# A nanobody against an Arthrobacter NUDIX domain-containing protein

Target sequence: MAASGLARFYGSVFRRRVDAAALVRDSVGAVLAVRSGDGPWALPGAVVKAGEDPRTAAARALLPVLGDRIPAGRMLVFDCAVDSAQDAGGLAFVYDGGSVPAATSGFRAAGDTVHARFLSIDACTRLLEPAEVARLAAALTALETQSVAELVDGRLIPGAPLPARPGIPAMMPQLPEVSHLLG

Starting nanobody, numbered sequentially along the chain: QVQLVESGGGLVQAGGSLRLSCAASGSTSDIVMIGWYRQAPGKQRELVAVITSGGRTKYADSVEGRSTISSDNAKNTVYLQLSSLKPEDTAVYYCNAMLLYIRGRGGANDYWGQGTQVTVSS

Computed backbone of the complex, before any changes:
């Protein structure tokens, strides 16, 4: 019987951490972000558990922030992040988390070190780490273009780039369909 | 580091009740959710109930109406009250603490206890 041989093979294969985050917006286009203490803001996310798909992990990350009904939509971003001095690399996903009323944000009373807030896109560019900003920008573009962004270390893979206005921090949402995103 | 210690398991007759406890210690300020999971012999681990740091709760369909999850924040302890127990509730019950995850900060996203056995006799 080859059952023990199969288990040994799976134990020998290189593994990477997989995490998944959700892009949730409010009615004015602000983005739900979380942080601990005085640390950096980030999209709500979780490490994917054994036996769990990344979409489920993204939805799980929203439960403590938004409550018990947190659907996750389609994939917006896949990012293959390589190892660095500050962060072990891995595979990062961003899923569409939909839009919610801003009044549903926030949790935990005084004494809690965990914070959740809807941040404007301009605030995100200042408060999130650069790799997180890159994934956010790609996710917002993928949402508008009904596509999926494939990244390496937060950068789009070379190919047939669109003529968007890349690198304009305050003007990221110059979208072709509807130009009424606030901010 | 977070450590979780489950207690309150044991042998109980069908129709009876048990109260499971999960005591958390260590760096607990970043815990956003504590959950109870169970694993019966030959089955995959399944969610039973969760409670968020804000007090919101969610239950699996299989225990809805027969279970209550609650917290005592002063003791960093979460309780799972199970009632109207059935033989199919026989399993090892595990506590899980989910911490806020921020990519690039290291550490575990969640922690598990070692489990407590619940056996329901018919």
């Amino acid at each position: 019987m080859a059952a023990s041989g199969l288990a040994r093979f799976y134990g020998s294969v290189f593994r990477r951490r997989v995490d998944a985050a959700a892009l949730v917006r409010d009615s004015v286009g602000a983005v739900l972000a979380v942080r601990s203490g005085d640390g950096p803001w980030a999209l709500p996310g979780a490490v994917v558990k054994a036996g769990e798909d990344p979409r489920t992990a993204a939805a799980r990350a929203l439960l403590p922030v938004l409550g018990d009904r947190i659907p996750a939509g389609r994939m917006l971003v896949f990012d293959c992040a390589v190892d660095s001095a500050q962060d072990a690399g891995g595979l990062a996903f961003v899923y569409d988390g939909g839009s919610v009323p801003a009044a549903t944000s926030g949790f935990r009373a005084a004494g809690d070190t965990v914070h959740a807030r809807f941040l404007s896109i301009d605030a995100c560019t200042r408060l999130l780490e650069p790799a997180e900003v890159a994934r956010l920008a790609a996710a917002l573009t993928a949402l508008e273009t009904q596509s999926v962004a494939e990244l390496v270390d937060g950068r789009l893979i070379p190919g047939a780039p669109l003529p968007a206005r890349p690198g304009i921090p305050a003007m990221m949402p110059q979208l072709p369909e509807v130009s009424h995103l606030l901010g | 580091q977070v450590q979780l210690v489950e207690s309150g398991g044991g042998l109980v007759q069908a129709g009876g009740s048990l109260r499971l406890s999960c005591a958390a210690s260590g760096s607990t300020s970043d815990i956003v959710m504590i959950g109870w999971y169970r694993q019966a012999p030959g089955k995959q681990r399944e969610l039973v109930a969760v409670i968020t740091s804000g007090g919101r709760t969610k239950y699996a369909d299989s225990v809805e109406g027969r279970s209550t999850i609650s917290s005592d924040n002063a003791k960093n302890t979460v309780y799972l009250q199970l009632s109207s127990l059935k033989p199919e509730d026989t399993a090892v019950y595990y506590c899980n603490a989910m911490l806020l995850y921020i990519r690039g900060r290291g550490g575990a996203n969640d922690y598990w206890g070692q489990g407590t056995q619940v056996t329901v006799s018919s």

All structures and binding outcomes here were computed, and none were measured.

## Contacts across the three CDRs

The predicted outcome of T52R for engagement of the target was a large loss. In the starting design, T52 of CDR2 lay against target L63 and P64. With arginine, no reliable complex emerged, perhaps because this nonpolar surface could not accommodate a long, charged side chain.

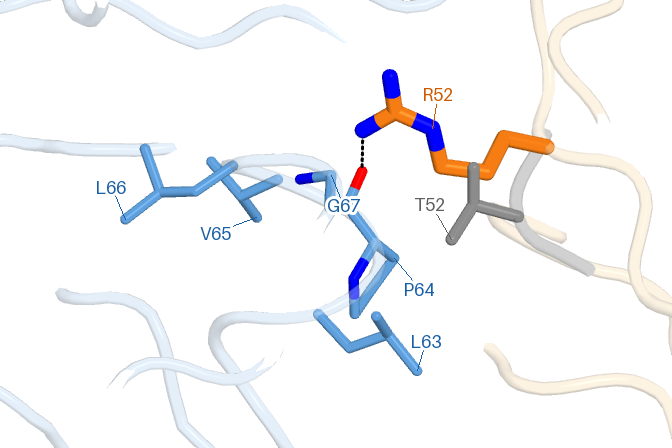
T52R near target L63 and P64, with the old side chain gray, the new one orange and target residues blue. Each close-up shows one of several predicted models, with close polar atoms joined by dashes; the description keeps to bonds found in a majority of the models.

Variant L100I/I102P behaved in the model as a severely compromised binder. In CDR3, L100 had rested on target V34, R35, S36 and V114, and I102 on target A42. The variant had no dependable pose. Either isoleucine's earlier branching or proline's backbone constraint could have distorted the loop.

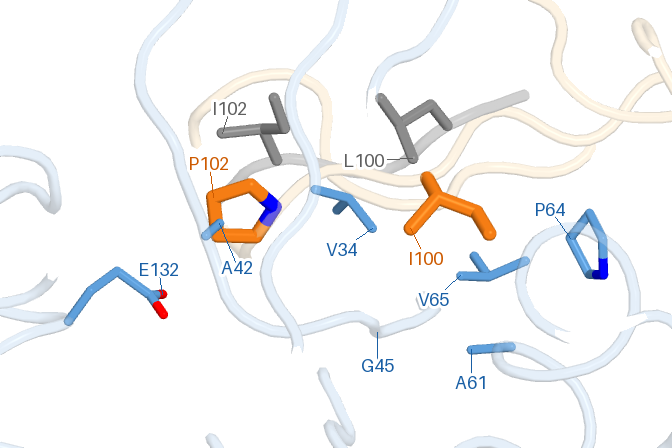
L100I and I102P near target V34 and A42.

The predicted grip of the D30S/R103W variant loosened sharply. D30 in CDR1 had hydrogen-bonded to target S36 and T113, while R103 in CDR3 formed a salt bridge with target D19. Two polar anchors were altered together, and no credible complex remained to show which mattered more.

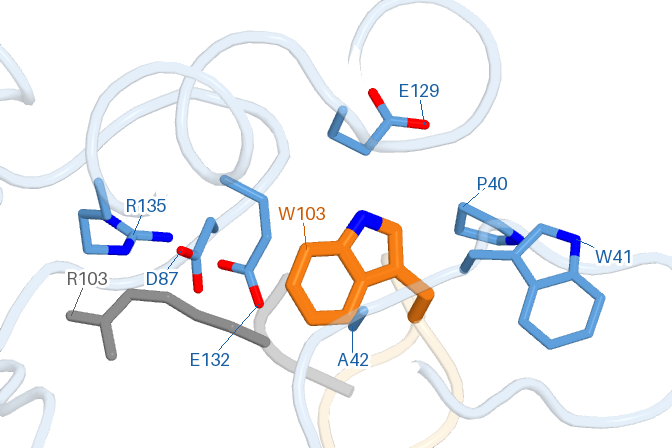
R103W, laid onto the earlier design's pose, near target E129, E132 and R135.

The R56L variant was predicted to bind better and became the current lead. In CDR2, arginine had touched target G67, whereas leucine also reached L63. Binder M98 lost its contact with target R60. The gain may have reflected added packing, or removal of a positive charge near target R108.

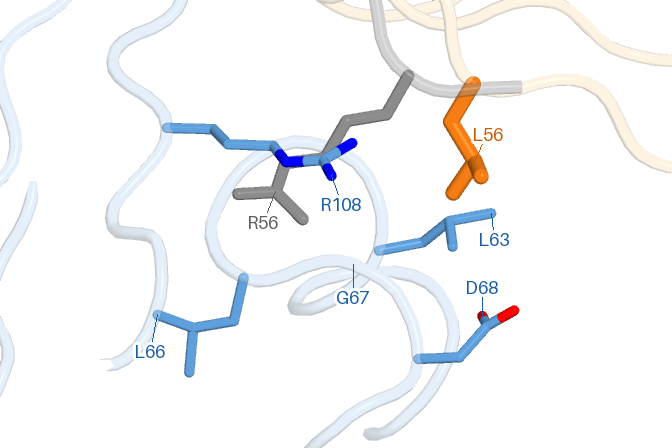
R56L near target L63, G67 and R108.

Variant S29T/S53N was computed to bind about as strongly as the current lead and was set aside. CDR1 position 29 hydrogen-bonded to target T113 through the backbone, an interaction that survived the side-chain swap. In CDR2, N53 settled against target A110, which serine had only grazed. Framework Y37 gained a hydrogen bond to target K49, without net benefit.

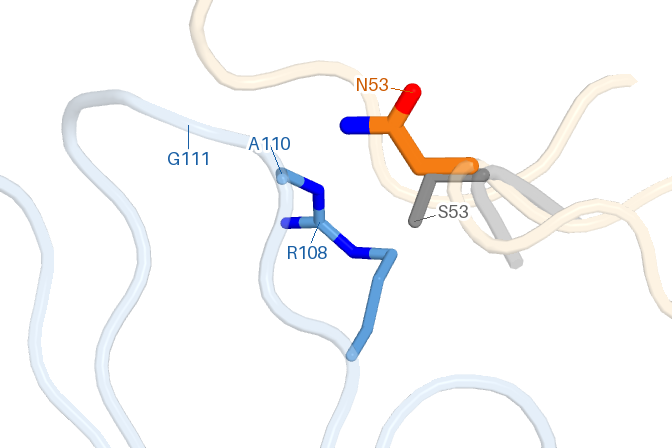
S53N near target A110 and G111.

## CDR3 and its neighbors

The modelled outcome of I102L/G107K was a loss. Binder I102 had fitted against target V34 and A42, but leucine only brushed them, while position 107 made no lasting contact as glycine or lysine. Binder R105 gained a salt bridge to target E129. Poorer fit at 102 was a plausible cause, although lysine could also have restricted the loop.

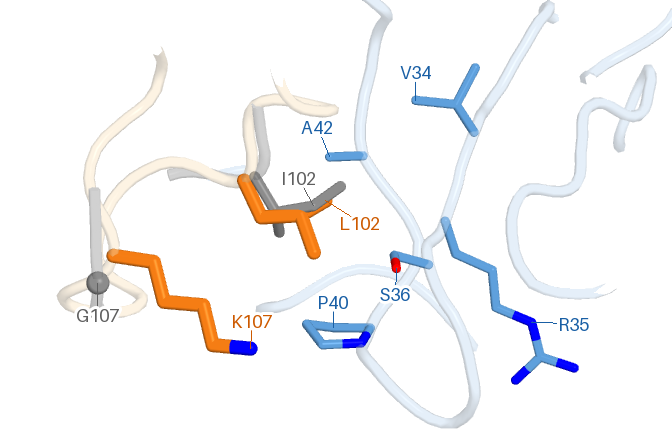
I102L and G107K, with target V34, S36 and A42.

Variant T52N/Y101H was predicted to be a badly compromised binder, and its placement was unresolved. Y101 in CDR3 had hydrogen-bonded to target D19 and covered G45, A46 and V47. Histidine might not have matched that reach, but the nanobody had also lost T52 beside target L63 and P64.

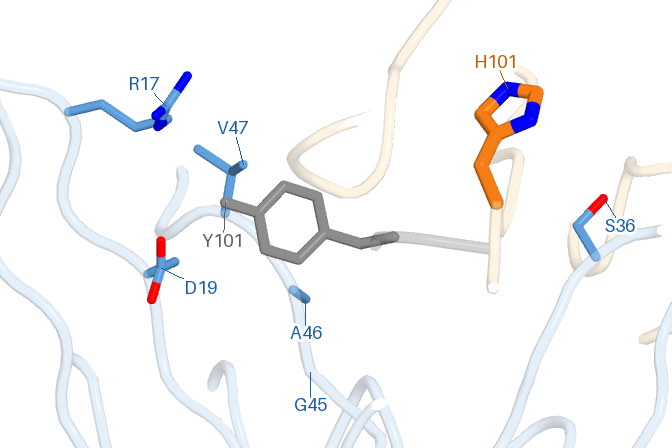
Y101H, laid onto the earlier design's pose, near target D19, G45, A46 and V47.

The computed grip of the L100N variant loosened greatly, leaving no trustworthy pose. Asparagine is close to leucine in size but polar. This single edit therefore suggested that the site formed by target V34, R35, S36 and V114 needed nonpolar packing.

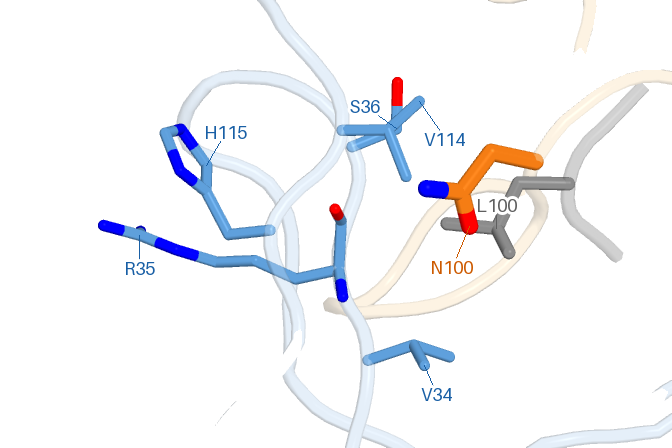
L100N, laid onto the earlier design's pose, near target V34, R35, S36 and V114.

The R103W/N109Y variant was expected to bind worse and was dropped. Tryptophan spread over target D19, A92, E132 and R135, but gave up the D19 salt bridge. Further along CDR3, tyrosine kept the contact of N109 with target V47 and added R17. The broader packing apparently did not repay the lost charge pair, though either edit could have contributed.

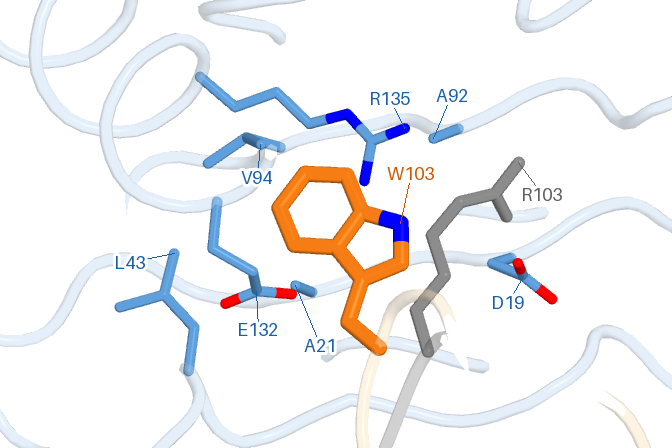
R103W near target D19, A92, E132 and R135.

Variant R103A was predicted to bind more weakly than the current lead. Alanine touched only target E132, the pose shifted, and binder I102 left target A42. Together with the tryptophan variants, this suggested that arginine's pairing with target D19 outweighed any repulsion from target R17 and R135.

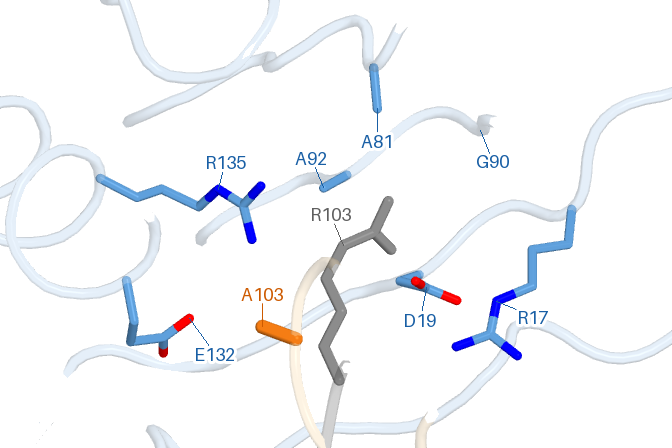
R103A near target R17, D19, E132 and R135.

## The surface around target R60

The predicted outcome of S53R/M98E was an improvement, and both edits joined L56 in the current lead. At the base of CDR3, M98 had merely skimmed target A46, R60 and A61, whereas glutamate formed salt bridges with target K49 and R60. Binder R53 made no persistent contact. Charge complementarity at 98 was the likelier explanation, although the edits were not separated.

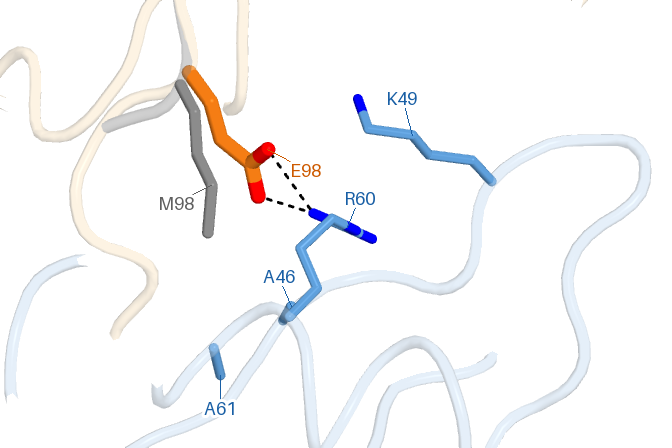
M98E near target K49 and R60.

Variant E98Y behaved computationally as a much poorer binder. Tyrosine leaned on target P64 and surrendered both salt bridges. Binder M33 moved from target R60 to L63, T52 lost target L63, and D30 lost its hydrogen bond to target T113. The basic patch appeared to favor a carboxylate, and the bulky ring may have displaced neighboring contacts.

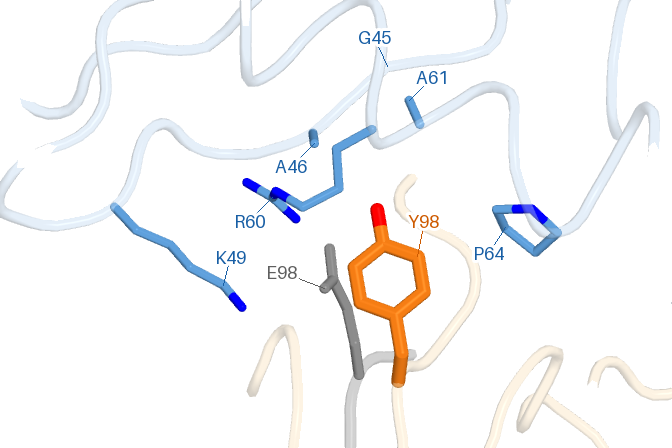
E98Y near target K49, R60 and P64.

## Position 56 and the surrounding loops

The modelled grip of the L56D/R105Y variant tightened, making it the current lead. Aspartate lay against target L63 and G67 and formed a salt bridge with R108, despite the nearby negative charge of target D68. In CDR3, R105 had scarcely reached target S36, whereas tyrosine rested on G39 and P40. CDR1 also adjusted: S29 traded packing on target T113 for packing and a backbone hydrogen bond with D112, while D30 pressed against T113 and lost its bond to S36. Either edit, or both, could have supplied the gain.

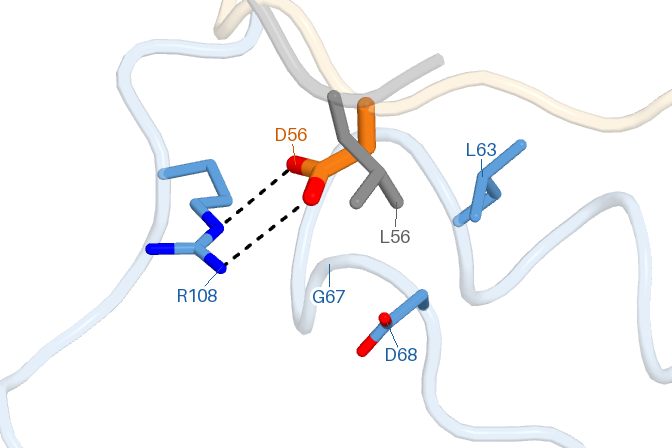
L56D near target L63, G67, D68 and R108.

The D56K/Y101D variant was predicted to bind far worse and was discarded. No convincing complex formed. In the lead's pose, lysine would have faced target R108 and aspartate would have faced target D19, replacing two favorable interactions with like-charge pairs. The broad packing of the Y101 ring would also have vanished.

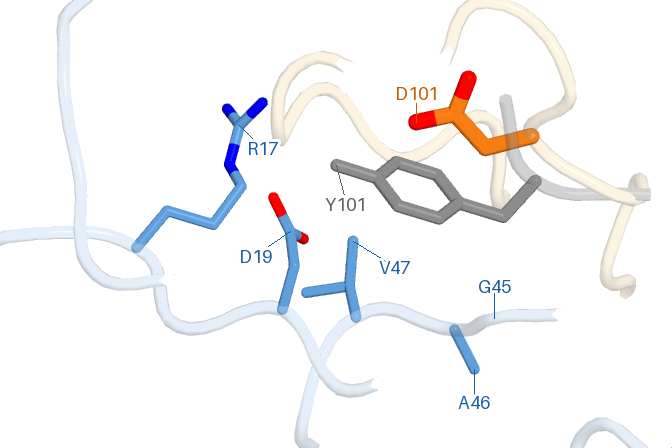
Y101D near target D19, G45, A46 and V47.

Variant M33E/D56Y was computed to bind much more weakly than the current lead. M33 in CDR1 had packed against target R60 and P64, but glutamate made only glancing contact with L63 and P64. Tyrosine kept target L63 and G67 and hydrogen-bonded to D68, yet forfeited the R108 salt bridge. Binder S29 and D30 reverted to their earlier contacts. Lost packing at 33 and lost charge pairing at 56 were both plausible causes.

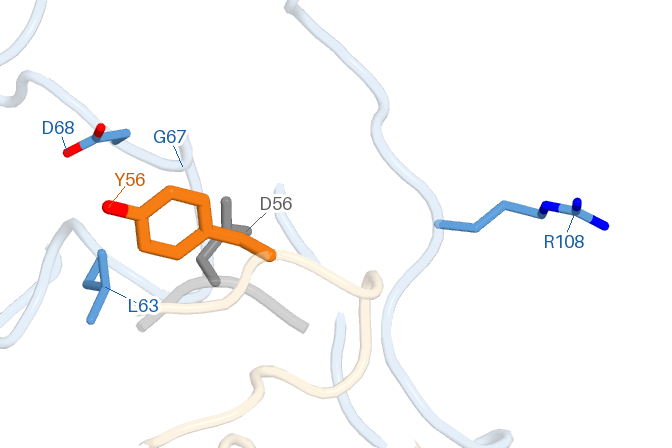
D56Y near target L63, G67, D68 and R108.

The predicted outcome of M33I was essentially no change, so the current lead stood. Isoleucine retained target P64 but not R60. Binder K58 gained a salt bridge with target D68, while binder V32 lost target A110. Preserving nonpolar contact with the proline may have been sufficient.

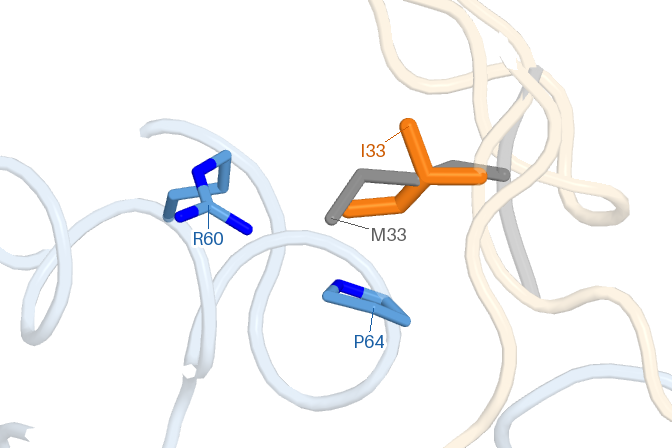
M33I near target R60 and P64.

## The assembled interface

The best design carried S53R, R56D, M98E and R105Y. It was predicted to bind far better than the starting nanobody, with a confidently modelled interface. In that model, binder E98 paired with target R60, D110 paired with target K49, and R53 lay against target A110 and G111.

Final sequence: QVQLVESGGGLVQAGGSLRLSCAASGSTSDIVMIGWYRQAPGKQRELVAVITRGGDTKYADSVEGRSTISSDNAKNTVYLQLSSLKPEDTAVYYCNAELLYIRGYGGANDYWGQGTQVTVSS

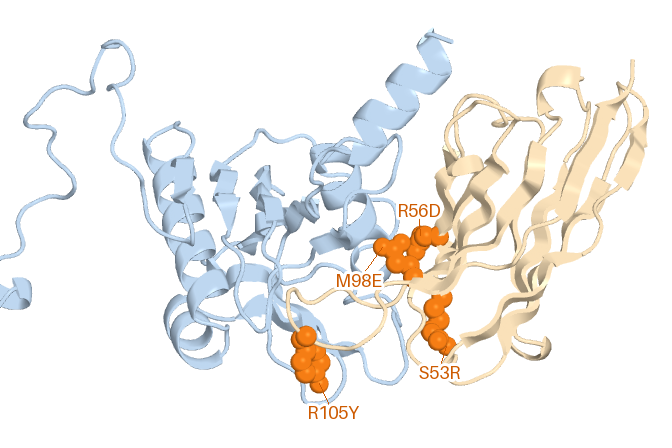
The final complex, with the target pale blue, the binder pale orange and side chains that differ from the start as orange spheres.

## What the target favors

The predictions favored a nonpolar core with well-placed charges around it. Single edits gave the clearest support to leucine at binder position 100 against target V34 and V114, small threonine at 52 against target L63 and P64, glutamate at 98 facing target R60, and arginine at 103 facing target D19.

Paired edits gave more tentative support to tyrosine at 101, isoleucine at 102, aspartate at 56 beside target R108, and tyrosine at 105 over target G39 and P40. D30 was present in every improved design. Position 33 accepted methionine or isoleucine, and positions 29 and 53 tolerated some variation.

The predictions disfavored a polar side chain at 100, a long charged one at 52, positive charge at 56, and negative charge at 33 or 101, although those last two were tested only alongside other edits. Every variant that traded the salt bridge at 56, 98 or 103 for an aromatic ring was predicted to bind worse, even when the ring found new contacts.